# Designing an antibody against a Streptomyces NPCBM/NEW2 domain protein

The target was an NPCBM/NEW2 domain-containing protein from Streptomyces.

Target sequence: MEPLKSTQGVDTSAAEINGRGFARSVTLTANAAGPVNSAEYNLGRHWRTFTATIGLRDDSPTGGVLTFEVTVDGTRKYRGKIPLGESRDIELDVNDALRLELTVTYSGQDAGNYYYGSWGDAQLE

Starting antibody Fv: VH: EVQLVESGGGLVQPGGSLRLSCAASGFTISDYAISWVRQAPGKGLEWVASINDYNGYIDYADSVKGRFTISADTSKNTAYLQMNSLRAEDTAVYYCARLDSRTWAFDLWGQGTLVTVSS VL: DIQMTQSPSSLSASVGDRVTITCRASQDIKKFLAWYQQKPGKAPKLLIYSASSLESGVPSRFSGSGSGTDFTLTISSLQPEDFATYYCQQNYGFPRTFGQGTKVEIK

Modelled complex:
Amino acid sequence: MEPLKSTQGVDTSAAEINGRGFARSVTLTANAAGPVNSAEYNLGRHWRTFTATIGLRDDSPTGGVLTFEVTVDGTRKYRGKIPLGESRDIELDVNDALRLELTVTYSGQDAGNYYYGSWGDAQLE
Amino acid sequence: EVQLVESGGGLVQPGGSLRLSCAASGFTISDYAISWVRQAPGKGLEWVASINDYNGYIDYADSVKGRFTISADTSKNTAYLQMNSLRAEDTAVYYCARLDSRTWAFDLWGQGTLVTVSS
Amino acid sequence: DIQMTQSPSSLSASVGDRVTITCRASQDIKKFLAWYQQKPGKAPKLLIYSASSLESGVPSRFSGSGSGTDFTLTISSLQPEDFATYYCQQNYGFPRTFGQGTKVEIK
Repeated sequence: MEPLKSTQGVDTSAAEINGRGFARSVTLTANAAGPVNSAEYNLGRHWRTFTATIGLRDDSPTGGVLTFEVTVDGTRKYRGKIPLGESRDIELDVNDALRLELTVTYSGQDAGNYYYGSWGDAQLE
Repeated sequence: EVQLVESGGGLVQPGGSLRLSCAASGFTISDYAISWVRQAPGKGLEWVASINDYNGYIDYADSVKGRFTISADTSKNTAYLQMNSLRAEDTAVYYCARLDSRTWAFDLWGQGTLVTVSS
Repeated sequence: DIQMTQSPSSLSASVGDRVTITCRASQDIKKFLAWYQQKPGKAPKLLIYSASSLESGVPSRFSGSGSGTDFTLTISSLQPEDFATYYCQQNYGFPRTFGQGTKVEIK
């Protein structure tokens, strides 16, 4: 298993997601007035499986709902809306893939709050 | 090559209207927050309005609320600023700029378009 | 509204000098602070984002520091091409607000 590493501008520190602690997580910030936020990884065709536990980091404002997406070589492999206080385990086929993209969006209108979408324990196998 | 290009500036009388365009190339505007920022001759920078086309978020500076309307047309990859009830104090160079998720800052600006409001 | 106050409004310095410009926010903006350089007749150019991160292609003599309410832009050795007006700007809240600018003139 190989954890996704920090890239420029991407938070990979510890996260709590729905009461579960993860030592390393990819975390992307979302805000109503901010841009779509994503992180892109070069897989180099070296991996077969991507796994993570996803959800809002527990320090996000109450009432938050984020859309999580995972794209592999330009094809969306996962899309789901997850409210604060929930988590979801995902396992995705990345066999022979070059590029992995993680994306969060916030579709609400509350520009006064910042929400944190996390891929807990994001790993390649 | 990524760029923003403003157009539509010109001379207009007080009380008049103009529509500015901000055409994007090299990226999709609906993935970004697009803002208009103006600069009166010899003065500093003033944020005017912002739009996120992907979620419908829009906001305005108090000085232009009710008179200016920001919009976007994703099919043309272009943002707009409709300026109504123009006043002399609206005279400025108008820039469009994008807010980038990596920097959380205005990393790309257009060249600007001059709006002059005078009798 | 979050007010951004720059100091000084203008300064004159010689090539090779260390130049420091300060920016104060009227409330905590975390690290949502950018610095821009603007030359006459040109659009602003991003220098520093997230208070202290250097934008690609910007010379290493530029640096930023601070968080919360107090921020500093430093030019370690002023060059002739650094003659410009510098603006700080917060992207934490709305309205987005700029400092009033600091004009740097070379003696």

All structures and shifts in binding described here are a computer model's predictions, not measurements.

## CDR-H1 and its surroundings

The first candidate combined H:D31->I and H:Y54->L (H: and L: mark the antibody's chains, each numbered sequentially; target residues have no prefix). H:D31 made a backbone-to-backbone hydrogen bond with V36, while H:Y54 lay against P35 and V36 and bonded to the G34 backbone. Predicted affinity was far lower than for the starting design, and no reliable binding pose emerged. Leucine lacks tyrosine's ring and hydroxyl, which may have mattered.

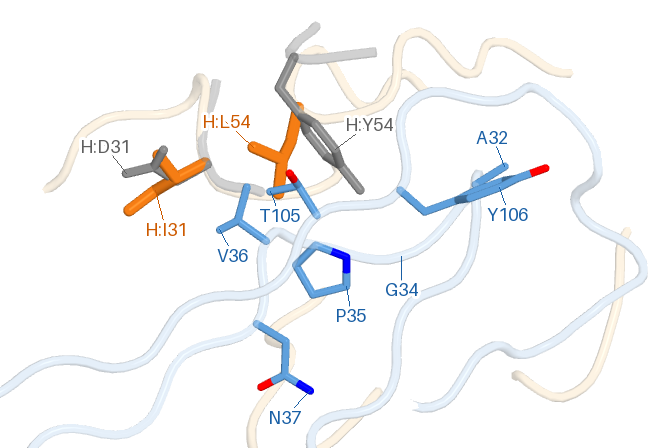
H:Y54->L and H:D31->I overlaid on the earlier pose near G34, P35 and V36, with old side chains gray, new ones orange and target residues blue. Here and below, any dashes link polar atoms that lie close in one sampled model; the text follows the consensus of the predictions, so the two can differ.

The next candidate tried H:D31->R, at the same V36 contact, with L:Y49->T at a framework position that had no consistent contact. The calculation strongly disfavored it and could not place the antibody with confidence. Arginine can still form backbone bonds, so the starting contacts offered no clear explanation.

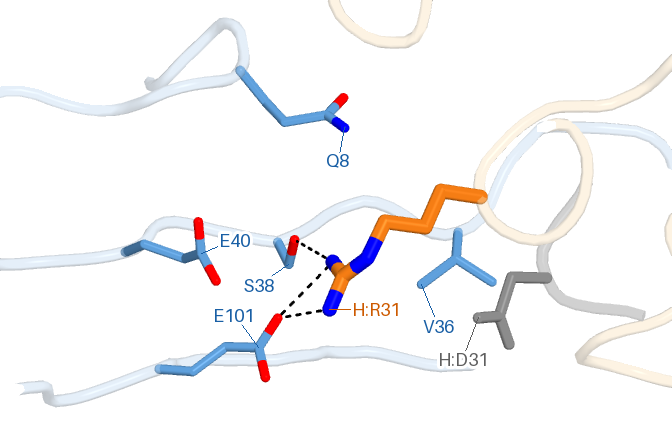
H:D31->R near target Q8, V36 and S38.

## The heavy-chain loops and the target's backbone

Three changes came together in H:N55->Q, H:D100->F and L:N91->L. H:N55 hydrogen-bonded with A32, Y106 and Q109 and touched S107. H:D100 only grazed P35, and the backbone of L:N91 bonded to Y114. Predicted affinity was higher, making this the running best.

H:Q55 kept the Y106 and Q109 bonds, L:L91 kept its Y114 bond, and H:F100 had no lasting contact. Nearby, H:N52 gained contact with P35, H:S101 with N37 through a backbone bond, and H:R102 with G9. The H:D31 bond to V36 and the H:Y54 bond to G34 disappeared. The benefit may have come from CDR-H3 settling differently, though no single change could be credited.

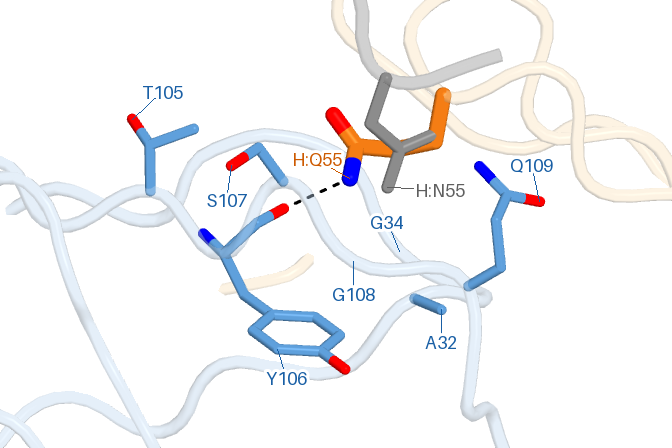
H:N55->Q beside target A32, Y106, S107 and Q109.

H:N52->Y and H:R102->S followed. The asparagine bonded to the backbone of A32 and G34, while the arginine lay along Q8, G9 and V10 and bonded with N37 and S38. This pair was heavily disfavored by the calculation, leaving no dependable pose. Tyrosine was probably too bulky so close to the target's backbone, and serine too short to span arginine's contacts.

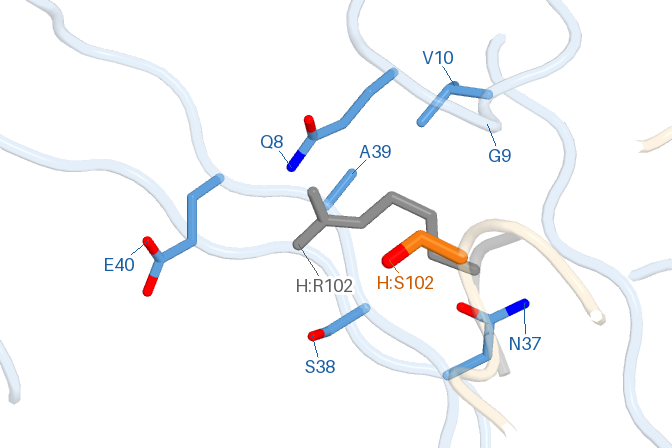
H:R102->S overlaid on the earlier pose near target Q8, G9, V10 and S38.

Another candidate carried H:Y32->W, H:S101->H and L:K30->V. H:Y32 brushed P35 and L:K30 had no regular partner, but H:S101 hydrogen-bonded with P35, V36 and N37. Predicted affinity fell far below the running best, and the binding mode became uncertain. A histidine ring may not have fitted where serine's small hydroxyl reached the backbone.

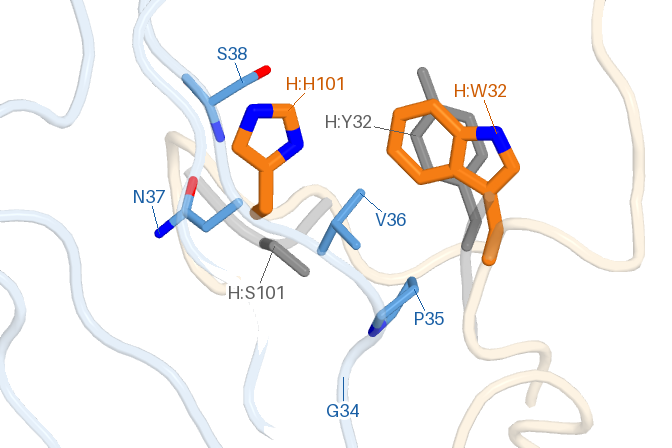
H:S101->H and H:Y32->W overlaid on the earlier pose along target G34 to S38.

H:S30->A and H:Y54->F each removed a hydroxyl, from a serine that skimmed P35 and a tyrosine resting on V36. The calculation strongly disfavored the result and found no convincing pose. Neither residue was hydrogen-bonding to the target in the running best, so the contacts did not explain the loss.

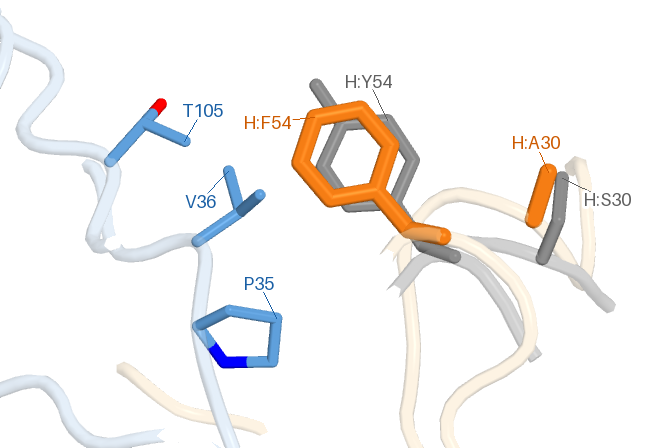
H:Y54->F and H:S30->A near target P35, V36 and T105.

## Around the target's Q109 to Y114 stretch

H:G56->S altered a glycine at the edge of Q109, and L:F32->L replaced a ring stacked against Y114. Predicted affinity was much lower, with no trustworthy pose. Leucine may have covered Y114 poorly, or CDR-H2 may have needed glycine's flexibility.

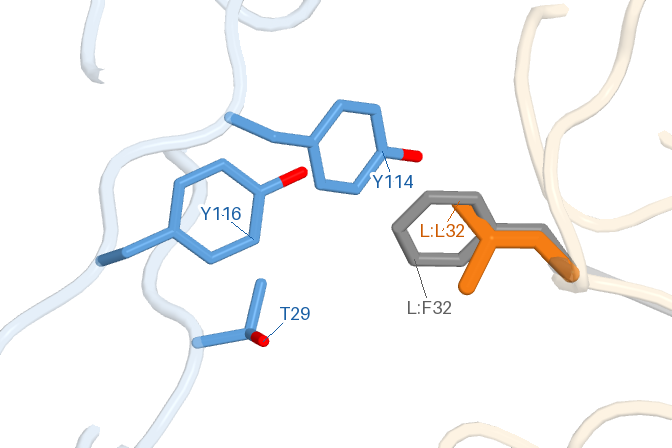
L:F32->L overlaid on the earlier pose near target T29, Y114 and Y116.

The next candidate joined H:Y54->F, H:S101->E and L:F32->I, changing contacts with V36, the P35 to N37 stretch and Y114, respectively. It too was sharply disfavored by the calculation and could not be placed reliably. Glutamate would put a longer, negative side chain near backbone carbonyls, and isoleucine offers Y114 no aromatic face. Either could have contributed.

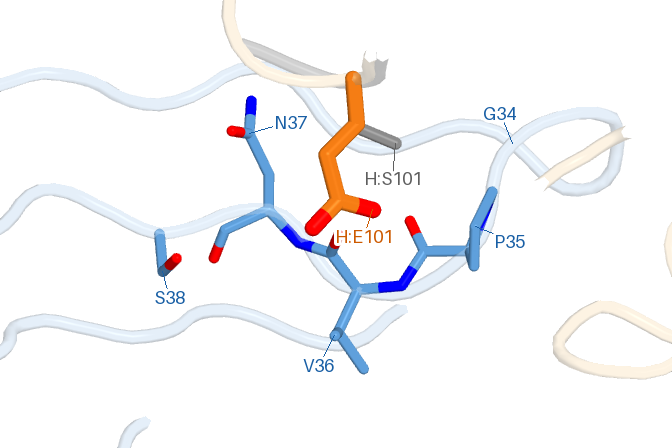
H:S101->E overlaid on the earlier pose beside target P35, V36 and N37.

H:Y57->W was paired with L:L91->H. The tyrosine covered A32, A33 and A111, and the leucine's backbone bonded to Y114. The calculation favored this candidate, which became the running best.

Both new residues kept those contacts. H:A33 now touched target A33, H:Q55 touched A32, and H:N52 moved a bond from A32 to A33, while H:W104 and L:Y92 lost bonds to Y114. Tryptophan's broader ring plausibly suited the patch of small, nonpolar alanines, although the histidine may have helped too.

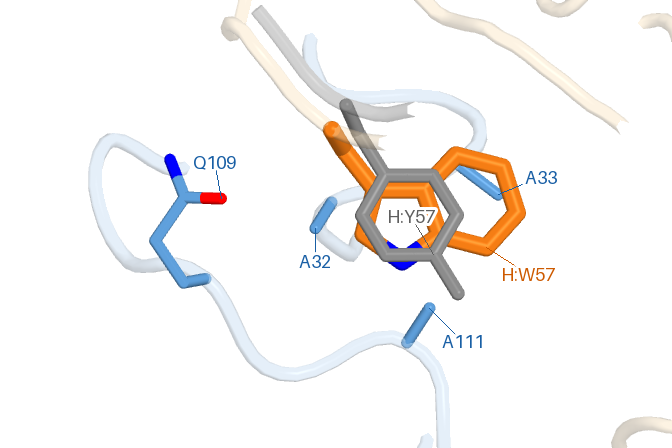
H:Y57->W beside target A32, A33 and A111.

## Where CDR-H3 meets the light chain

H:W104->N came with L:S56->Y and L:Y92->L. The tryptophan spread across T29, A30, N31, A33, G34 and Y114. L:S56 only brushed Q8, as L:Y92 did G112 and Y114. Predicted affinity dropped steeply.

The antibody shifted position. H:N104 bonded to Y116 instead, L:L92 grazed P61 and N113, L:Y56 found no stable partner, and H:S101 lost its N37 bond. The large ring had probably anchored the pose in a way that a small amide could not.

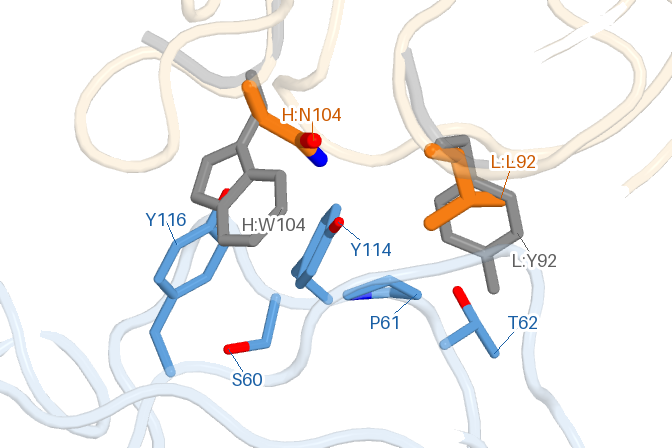
H:W104->N and L:Y92->L near target P61, Y114 and Y116, with the old binder overlaid on the new pose.

A light-chain candidate combined L:F32->L, L:Y49->R and L:E55->G. L:F32 still rested on Y114, L:Y49 now lay against G9 and bonded to its backbone, and L:E55 lightly touched Q8. The calculation disfavored it by a wide margin, yielding no credible pose. Losing two aromatic contacts at once was a likely cause.

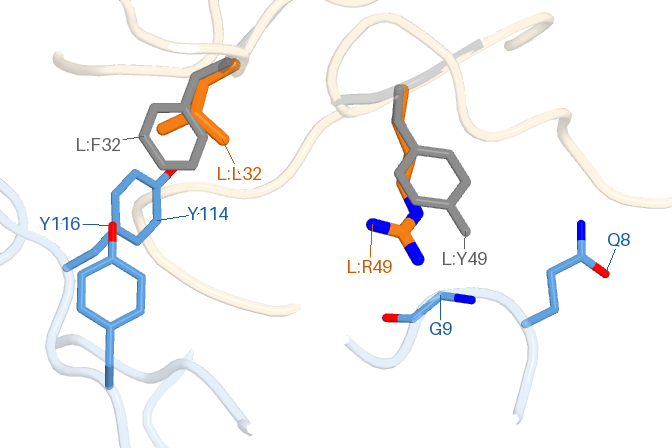
L:Y49->R and L:F32->L overlaid on the earlier pose near target Q8, G9 and Y114.

H:W57->Y restored the original ring over A32, A33 and A111, while H:S101->L replaced the serine that touched G34 and bonded with V36 and N37. Predicted affinity was far lower, and the pose was left unresolved. Since earlier designs had accommodated H:Y57, suspicion fell mainly on leucine, which, like histidine and glutamate, is larger than serine.

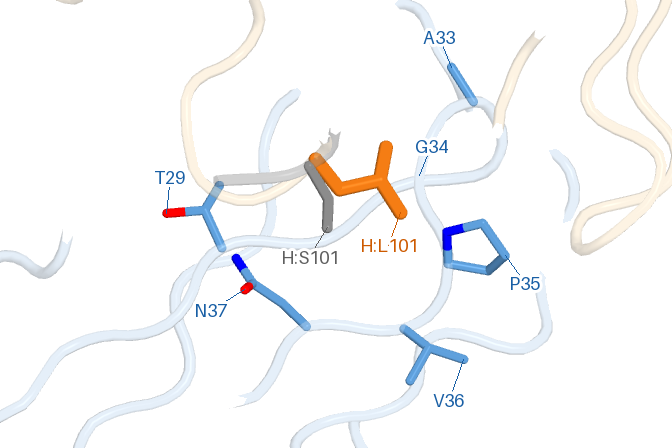
H:S101->L overlaid on the earlier pose near target G34, V36 and N37.

## CDR-H2 and CDR-L3

H:Q55->N was tried with L:Y92->Q. The glutamine touched A32 and P35 and hydrogen-bonded along Y106 to Q109, whereas the tyrosine made only glancing contact with G112 and Y114. Predicted affinity rose, and this became the running best.

H:N55 bonded to the A32 backbone and touched P35, giving up the Y106 to Q109 bonds, while L:Q92 remained peripheral. Packing of H:A33 on A33 and of H:S101 on N37 also disappeared. The contacts did not readily explain the gain. Both amides had now appeared at H:55 in favored candidates, so neither was clearly superior.

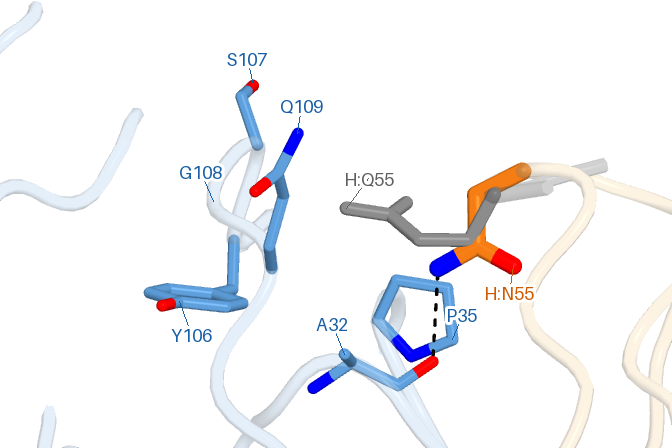
H:Q55->N near target A32, P35 and Y106 to Q109.

H:N55->W and L:Q92->H then changed that A32-bonding asparagine and the glutamine bordering G112 and Y114. The calculation strongly disfavored the pair and settled on no clear pose. Tryptophan may have crowded a site that had accepted both smaller amides.

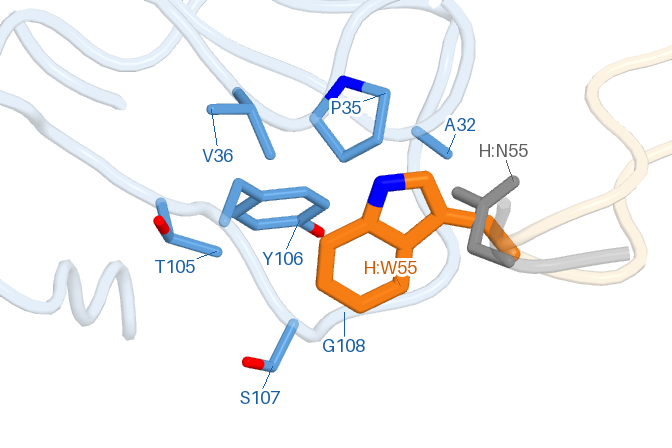
H:N55->W overlaid on the earlier pose near target A32, P35 and Y106.

## What the target wants

The best design overall was the candidate that introduced H:Q55->N and L:Y92->Q. It differed from the start by H:Y57->W, H:D100->F, L:N91->H and L:Y92->Q, and had far higher predicted affinity and a confidently modelled interface.

Final sequence: VH: EVQLVESGGGLVQPGGSLRLSCAASGFTISDYAISWVRQAPGKGLEWVASINDYNGWIDYADSVKGRFTISADTSKNTAYLQMNSLRAEDTAVYYCARLFSRTWAFDLWGQGTLVTVSS VL: DIQMTQSPSSLSASVGDRVTITCRASQDIKKFLAWYQQKPGKAPKLLIYSASSLESGVPSRFSGSGSGTDFTLTISSLQPEDFATYYCQQHQGFPRTFGQGTKVEIK

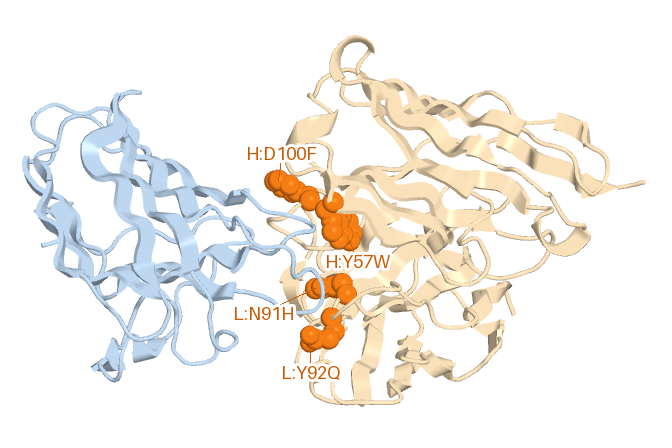
The whole final complex, with the target pale blue, the binder pale orange and side chains that differ from the start as orange spheres.

Every candidate carried several changes, so preferences at single positions remain inferences. The predictions favor compact polar side chains facing the target's backbone from A32 to N37: asparagine at H:52, asparagine or glutamine at H:55, and serine at H:101.

They favor aromatic rings around those bonds, with H:W104 across the T29 to G34 region and Y114, H:W57 and L:F94 over A33 and A111, H:Y54 on P35 and V36, and L:F32 against Y114. H:R102 supplies a long polar reach to Q8 and S38, and L:Y49 bonds to G9. L:91 held Y114 through its backbone and accepted several side chains.

On these predictions, the things to avoid are adding bulk at H:52 or H:101, putting a large ring at H:55, shortening H:R102 or H:W104, and replacing H:Y54, L:F32 or L:Y49.